# Mutating a minibinder against a reaction center cytochrome

The surface covered by the binder lay across helices and neighboring loops of the cytochrome c subunit of a bacterial photosynthetic reaction center, where nonpolar side chains mingled with charged ones. The binder had 66 residues and three helices.

Target sequence: MTTRFLVASLLVLFATGAISETPKENPKVTELLASIKGKENLPAGEVFKNVKLLKDVPAARLLRIMDMGYSRALGVDCDHCHVEDRWEADEKRPKLAAREMMNMTGQINDMLVKMQNIDNTEPAVNCTTCHRGYVKPALQMK

Starting binder: MADNSPRYRAFLRLYPGEVERLSPRAQRRIRRLIRIYRGIMQVPIDSPEFRDLAADILRTALRVDA

Folding the sequences together gives this model.
């Protein structure tokens, strides 16, 4: 009758640790946030060059969106879409594709808001809905 | 064009009577930002994160009239 103590110990440890943790900020995002000190709450279009769809989002929140909403959803780092130190440049095709995807996502969400027969009070899609940590979404269940 | 989403109604409840006194331009900015954030992140309406997001949205909308 020696197995009962092992089970109790594991449950206590996992329950405590899993609930309290939040995702850590990407170090590149931390560095960029320091570079805009004093401008964090200005619209991103006033702080950064060539911001189109997110120009009205506060500058600091735009940086967190790039990490939490895009990089993690696609499983990539900043240089997948951006030329580092020339963040405004449009020369990488994945950046242009991301703008197209953001417009598509907006249109899908406009349709979802109008649907009357979905048993979900807040239907929505974002990058994670399709990408789930990969640049190319799965087209099959396996 | 009218946004009657649960998130827009939740935003109005956080700022009762305040949004209606803003300019039409500021009110459109609020609805546009709520729409944009819906496609990026989905934080619970009752969460501290939603309250923080709502404060950012209001601040941004108020700059339109400044």
């Amino acid at each position: 009758m020696t197995t009962r103590f092992l089970v109790a110990s594991l449950l206590v440890l996992f329950a405590t640790g899993a609930i309290s943790e939040t995702p850590k900020e990407n170090p590149k995002v931390t560095e960029l946030l320091a570079s805009i000190k004093g401008k964090e709450n200005l619209p991103a279009g006033e702080v950064f060059k060539n911001v189109k769809l997110l120009k009205d989002v506060p500058a600091a929140r735009l940086l967190r969106i790039m990490d939490m909403g895009y990089s993690r959803a696609l499983g990539v780092d900043c240089d997948h879409c951006h030329v580092e130190d020339r963040w405004e440049a449009d020369e990488k095709r994945p950046k242009l594709a991301a703008r197209e995807m953001m417009n598509m996502t907006g249109q899908i969400n406009d349709m979802l808001v109008k649907m009357q027969n979905i048993d979900n009070t807040e239907p929505a899609v974002n990058c994670t809905t399709c990408h789930r940590g990969y640049v190319k979404p799965a087209l099959q269940m396996k | 064009m009218a946004d009657n989403s649960p998130r827009y109604r939740a935003f109005l409840r956080l700022y009762p009577g305040e949004v209606e006194r803003l300019s039409p331009r500021a009110q459109r900015r609020i609805r546009r930002l709520i729409r944009i954030y819906r496609g990026i992140m989905q934080v619970p309406i009752d969460s501290p994160e939603f309250r923080d997001l709502a404060a950012d949205i209001l601040r941004t909308a108020l700059r339109v009239d400044a």

All structures and changes in binding described here were computed, not measured. Each candidate was made from, and compared with, the baseline: the best design up to that point. Mutations always refer to the binder.

## Arg38Met

Arg38, in helix 2, lay against target Val113 and Ala124 and hydrogen-bonded to the backbone of target Pro123. For Arg38Met, the predicted outcome was a large loss of affinity. The mutant could not be placed reliably on the target, leaving no contacts to explain the result. The starting design remained the baseline.

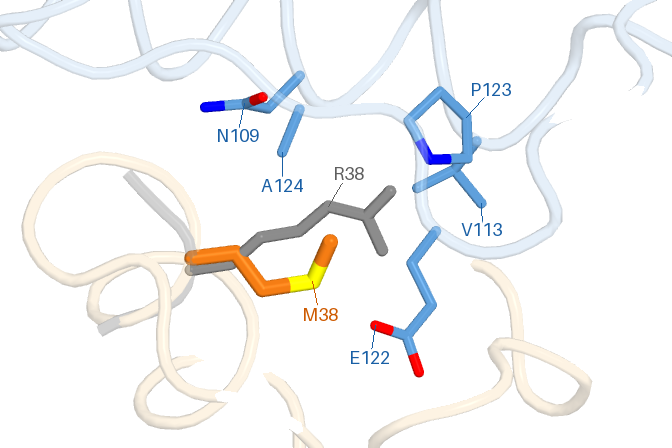
Arg38Met near target Val113, Pro123 and Ala124, with the old side chain gray, the new one orange and target residues blue. In every panel, a dashed line is a polar contact in that particular model; some don't hold up in repeat predictions, and the text doesn't count them.

## Leu33Met and Ile36Leu

In helix 2, Leu33 rested on target Asp56, while Ile36 grazed target Leu53 and Leu54. The pair amounted to a predicted improvement and entered the baseline. Met33 only brushed target Asp56 and Val57, but Leu36 settled against target Leu54. A closer nonpolar fit may have helped, although neither mutation was tried alone.

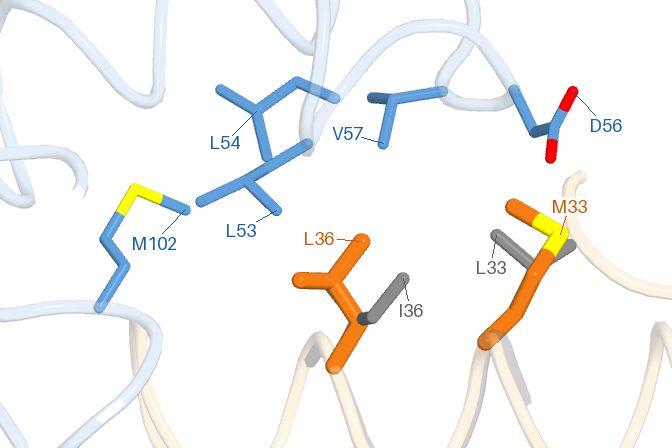
Ile36Leu and Leu33Met beside target Leu53, Leu54, Asp56 and Val57.

## Arg63Ala

Arg63, in helix 3, touched target Pro43 and formed a salt bridge with target Glu46. In the Ala63 mutant, predicted binding was diminished, and the mutation was dropped. Alanine made no lasting contact, its methyl group presumably too short to reach either partner.

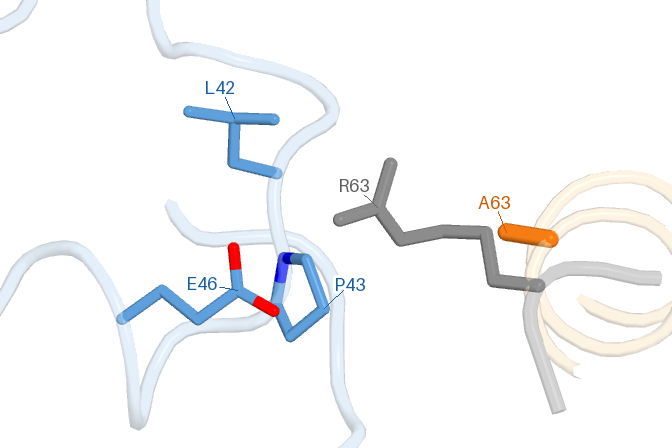
Arg63Ala opposite target Leu42, Pro43 and Glu46.

## Asp56Tyr

The binder's own Asp56, in helix 3, met target Pro58 and paired with target Arg61. Modelled binding worsened with Asp56Tyr, so aspartate stayed. Tyrosine spread over target Pro43, Asp56, Val57 and Pro58 and hydrogen-bonded to the target backbone, while contacts elsewhere rearranged. The broader contact apparently could not replace the salt bridge.

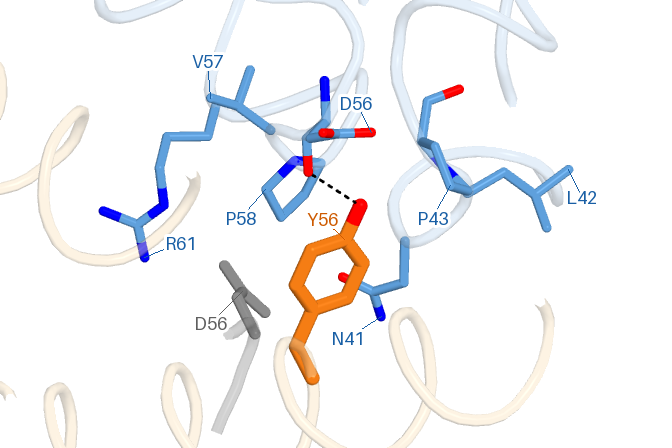
Binder Asp56Tyr among target Pro43, Asp56, Val57, Pro58 and Arg61.

## Pro6Asn, Gly39Asp and Ile45Arg

Pro6 in helix 1 leaned on target Glu122, which loop residue Ile45 grazed; Gly39 in helix 2 lay lightly against the target around Asn109 and Asn126. The combination was predicted to bind more poorly than the baseline and was set aside. Asp39 hydrogen-bonded to target Asn109 and Arg45 formed a salt bridge with target Glu122. However, Asn6 made only faint contact, and binder Arg7 and Arg35 lost hydrogen bonds. The new polar pairs may not have repaid those losses.

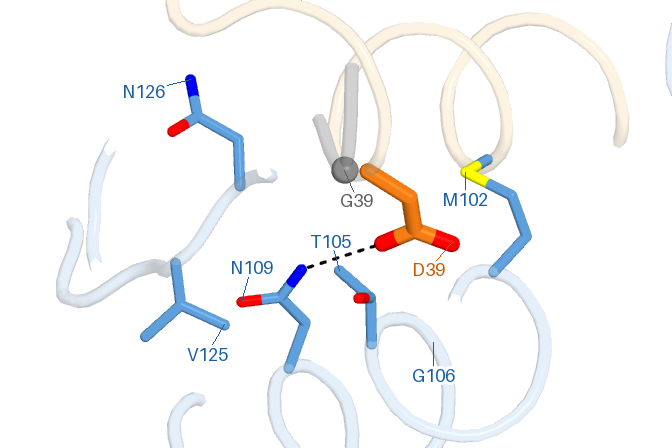
Gly39Asp near target Thr105, Asn109, Val125 and Asn126.

## Gln42Tyr

Gln42, in the loop after helix 2, made only glancing contact with target Glu122 and Asn126. The Gln42Tyr variant was predicted to engage the target more strongly and became the baseline. Tyrosine touched the same residues just as lightly, and binder Arg7 lost a backbone hydrogen bond, so the contacts did not explain the gain.

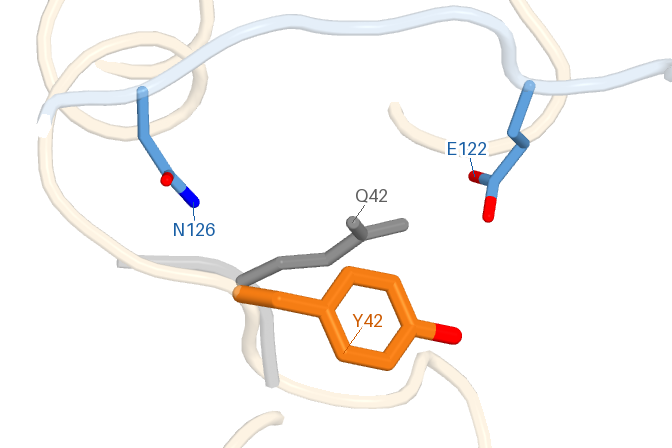
Gln42Tyr beside target Glu122 and Asn126.

## Ser5Leu, Arg38Val and Asp52Ser

Ser5, in the N-terminal loop, had no regular partner. Arg38 now rested on target Asn109 and Ala124, and Asp52 in helix 3 skimmed target Arg61. The predicted outcome was a gain of affinity, and all three were kept. Leu5 remained free and Val38 made only light contact, but Ser52 hydrogen-bonded to target Arg61 and binder Ala2 reached target Asp110. Those additions may have contributed. Despite the methionine result, arginine was evidently dispensable at position 38 in this combination.

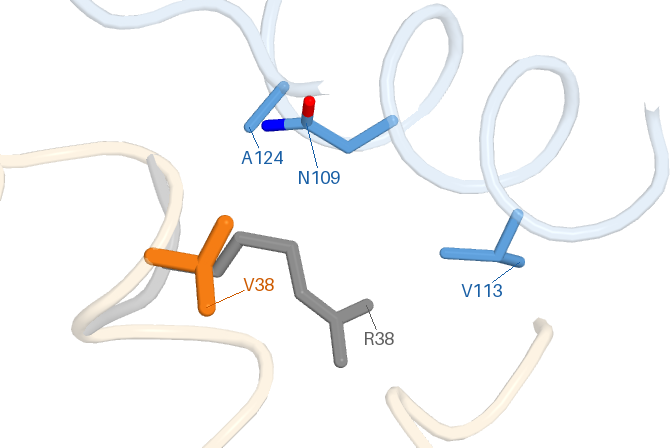
Arg38Val facing target Asn109, Val113 and Ala124.

## Arg63Phe

Arg63 still contacted target Pro43 and Glu46. Replacing it with phenylalanine was a predicted setback, and arginine was retained. The ring lay on target Asn41 and Leu42 instead, while binder Arg35 and Tyr37 lost contacts. Together with the alanine result, this suggested that a long, positive side chain suited this edge of the site better than a nonpolar one.

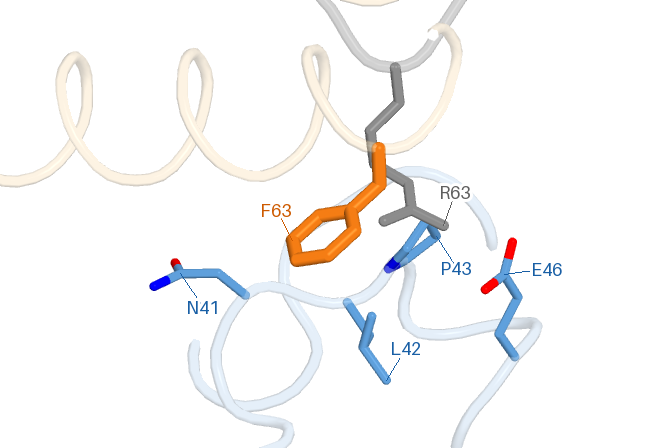
Arg63Phe near target Asn41, Leu42, Pro43 and Glu46.

## Leu36Phe, Tyr37Arg and Leu53Trp

Leu36 touched target Leu54, Tyr37 in helix 2 covered target Val57, Arg61 and Ile65, and binder Leu53 in helix 3 also met target Arg61. Predicted binding was greatly diminished in this mutant, leaving the baseline unchanged. Both new aromatic rings found contacts, but Arg37 gave up the tyrosine's packing and placed a positive charge near target Arg61. Repulsion was a plausible cause, though not an isolated one.

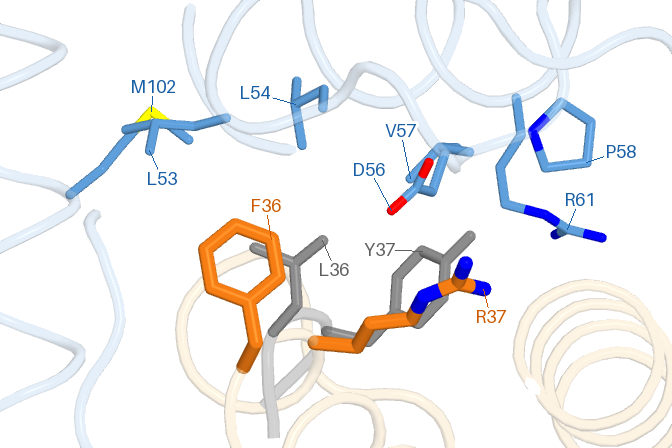
Tyr37Arg and Leu36Phe near target Leu53, Leu54, Val57 and Arg61.

## Met33Asp, Tyr37Phe, Val38Pro and Thr60Ser

Met33 now lay on target Asp56 and Val57, and Tyr37 on target Val57, Arg61 and Ile65. Val38 skimmed the target around Ala124, and Thr60 in helix 3 touched target Asp56. Modelled binding worsened sharply, and none was kept. Asp33 lost its hold, Phe37 no longer reached target Val57, and Ser60 made only slight contact. Pro38 gained a backbone hydrogen bond to target Asn126, but proline can distort a helix. Such strain, or the lost packing, could have been responsible.

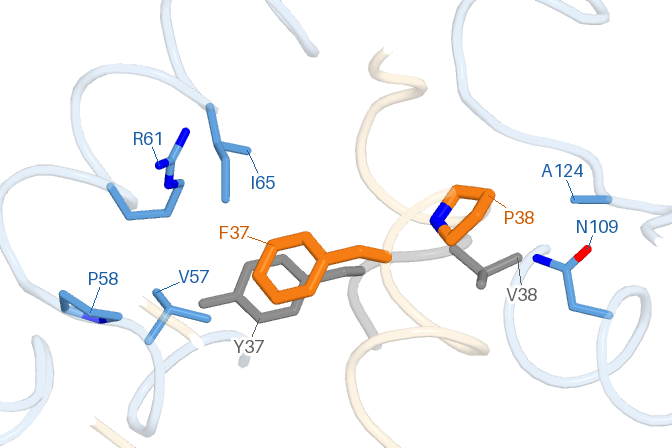
Tyr37Phe and Val38Pro near target Val57, Arg61, Ile65 and Ala124.

## Ala2Trp, Arg21Lys, Arg29Met and Arg32Lys

Ala2 touched target Asp110 and hydrogen-bonded to it through the backbone. Arg29 in helix 2 paired with target Asp56, whereas Arg21 in a loop and Arg32 in helix 2 had no stable partners. This candidate was predicted to be the better binder and replaced the baseline. Trp2 lay against target Asn109 and Val113 and hydrogen-bonded to target Asp110. Lys32 took over the salt bridge from position 29, despite nearby target Lys55, and Lys21 stayed free. Binder Leu5 and Pro6 also gained packing, so a better-seated N-terminus was one likely contributor.

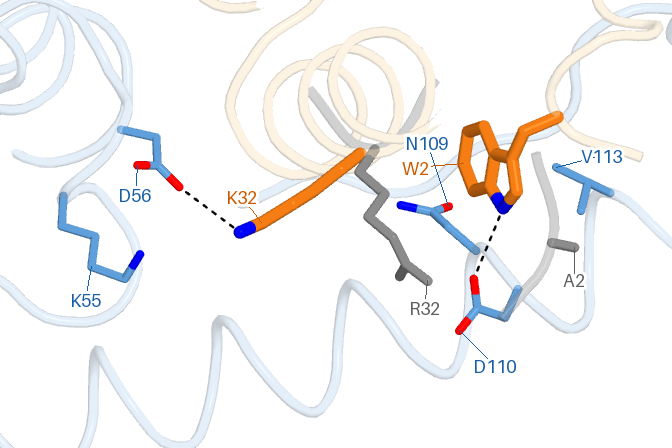
Ala2Trp and Arg32Lys near target Lys55, Asp56, Asn109, Asp110 and Val113, with the old binder laid onto the new pose.

## Met1Lys, Leu36Arg, Met41Tyr and Arg59Tyr

Met1 contacted target Val113 and Lys114, and Leu36 target Leu54. Loop residue Met41 lay on target Ile65 and Met68, and Arg59 in helix 3 on target Asn41. The variant was predicted to engage the target far less strongly and was discarded. Arg36 paired with target Asp56 and both tyrosines found contacts, but the binder shifted, and Lys1 and Trp2 lost their grip. Charges replacing nonpolar side chains may have unsettled the fit.

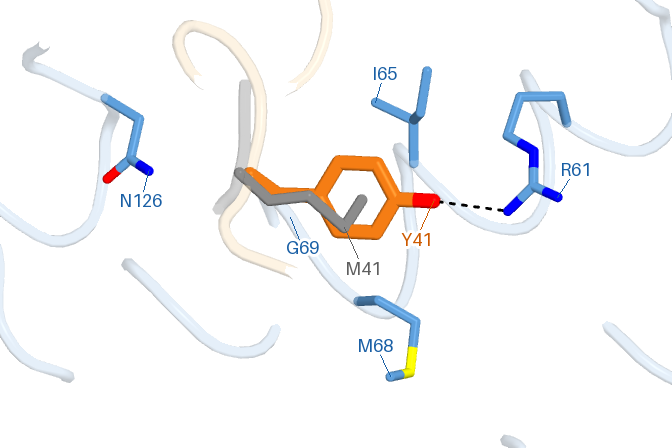
Met41Tyr among target Arg61, Ile65, Met68 and Gly69.

## Leu5Lys and Arg63Trp

Leu5 now rested on target Val113 and Glu122; Arg63 touched target Pro43, though without its earlier salt bridge. The predicted outcome was a large loss of affinity, and the baseline stood. Trp63 covered target Leu42, Pro43 and Glu46, but Lys5 made no lasting contact, and binder Trp2 and Pro6 lost interactions. A loosened N-terminus, another replacement of Arg63, or both could account for this.

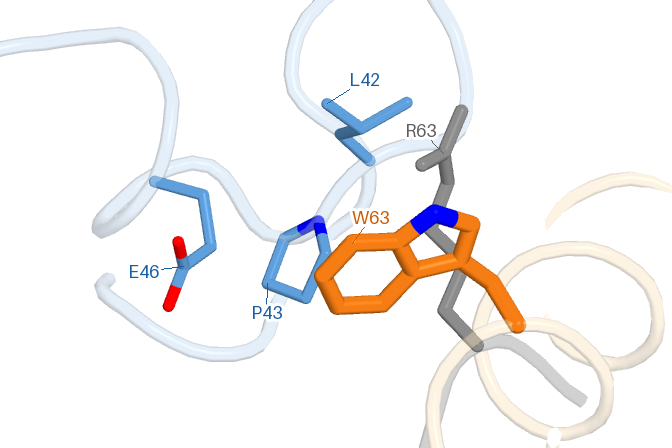
Arg63Trp by target Leu42, Pro43 and Glu46, with the old binder laid onto the new pose.

## Trp2Ala, Met33Phe, Val38Arg and Leu53Gln

Trp2 held target Asn109, Asp110 and Val113, and Met33 target Asp56 and Val57. Val38 skimmed the target around Ala124, and binder Leu53 rested on target Arg61. The set was a large predicted setback and was not adopted. Arg38 recovered its bond to target Pro123 and Phe33 met target Val57 and Pro58, but Ala2 lost contact and Gln53 only grazed target Arg61. Binder Pro6 and Arg7 also lost contacts, again suggesting that the N-terminal region mattered.

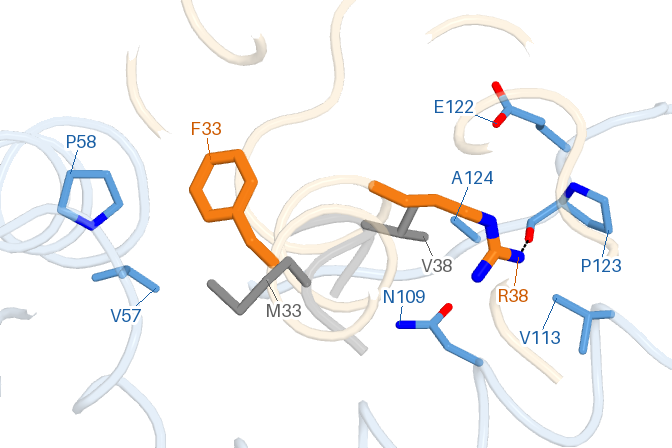
Val38Arg and Met33Phe near target Val57, Pro58, Pro123 and Ala124.

## Lys32Leu, Ile40Leu, Met41Lys and Tyr42Ile

Lys32 paired with target Asp56, and Tyr42 brushed target Asn126. Ile40 in helix 2 and Met41 both met target Ile65, also reaching target Tyr70 and Met68, respectively. Predicted binding was diminished, so the baseline was retained. The binder shifted, Leu32 and Leu40 made only faint contacts, and Lys41 and Ile42 made no steady ones. Leaving the nonpolar patch around target Ile65 probably contributed.

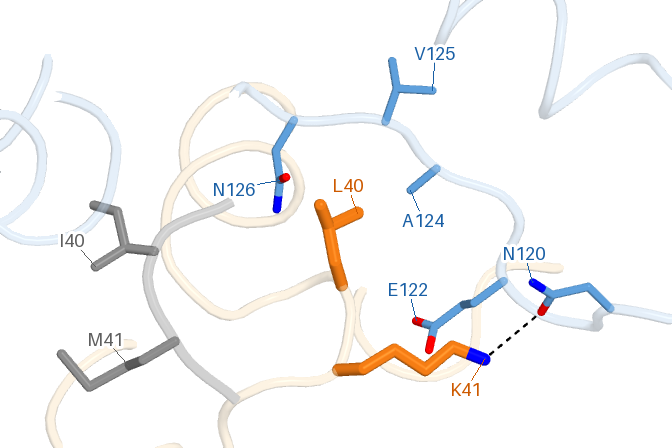
Ile40Leu and Met41Lys near target Glu122, Ala124, Val125 and Asn126, with the old binder laid onto the new pose.

## Gly39Ser and Ile40Asn

Gly39 lay lightly against the target around Asn109, and Ile40 rested on target Ile65 and Tyr70. Modelled binding worsened with this pair, which was not kept. Ser39 hydrogen-bonded to target Asn109 and Asn40 to target Tyr70, but position 40 left target Ile65, and binder Arg35 and Leu36 lost earlier contacts. Hydrogen bonds, which must compete with water, seemed a poor exchange for that packing.

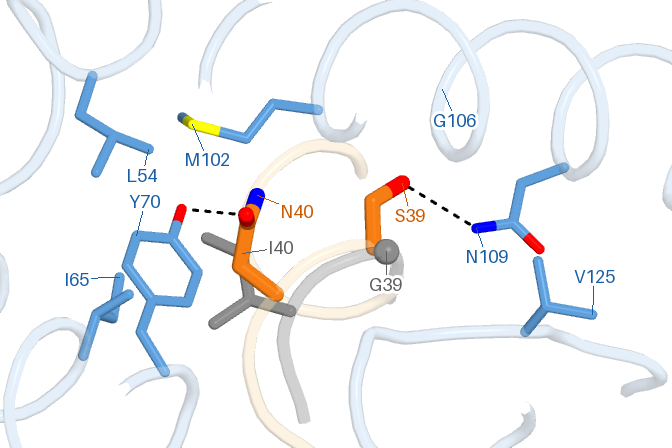
Ile40Asn and Gly39Ser near target Ile65, Tyr70 and Asn109.

## The resulting design

The best design carried Ala2Trp, Ser5Leu, Arg21Lys, Arg29Met, Arg32Lys, Leu33Met, Ile36Leu, Arg38Val, Gln42Tyr and Asp52Ser. It was predicted to bind far better than the starting design, with a confidently modelled interface.

Final binder: MWDNLPRYRAFLRLYPGEVEKLSPRAQRMIRKMIRLYVGIMYVPIDSPEFRSLAADILRTALRVDA

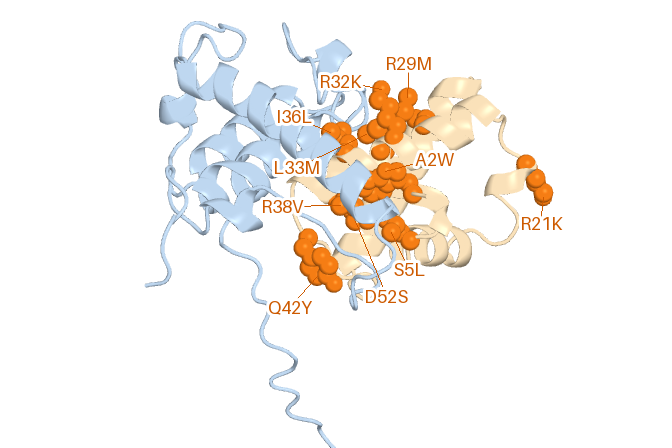
The final complex, with the target pale blue, the binder pale orange and side chains that differ from the start as orange spheres.

## What the target favored

The predictions favored a nonpolar center: binder Met33 and Leu36 against target Val57 and Leu54, and aromatic Tyr37 with Ile40 and Met41 around target Ile65. At the N-terminus they favored large hydrophobic side chains, with Met1, Trp2 and Leu5 on target Val113. Most of these preferences were inferred from combined mutations.

Around this packing, binder Arg7, Lys32 and Arg35 complemented target Glu122, Asp56 and Asp110, while binder Ser52, Leu53 and Asp56 surrounded target Arg61. Single mutations supported an acidic residue at binder position 56, arginine at 63 and tyrosine over glutamine at 42.

The predictions disfavored methionine at position 38 and alanine or an aromatic ring at 63. They also argued, less directly, against a positive charge facing target Arg61, polar replacements for glycine at 39, and trading nonpolar packing for charges or extra hydrogen bonds.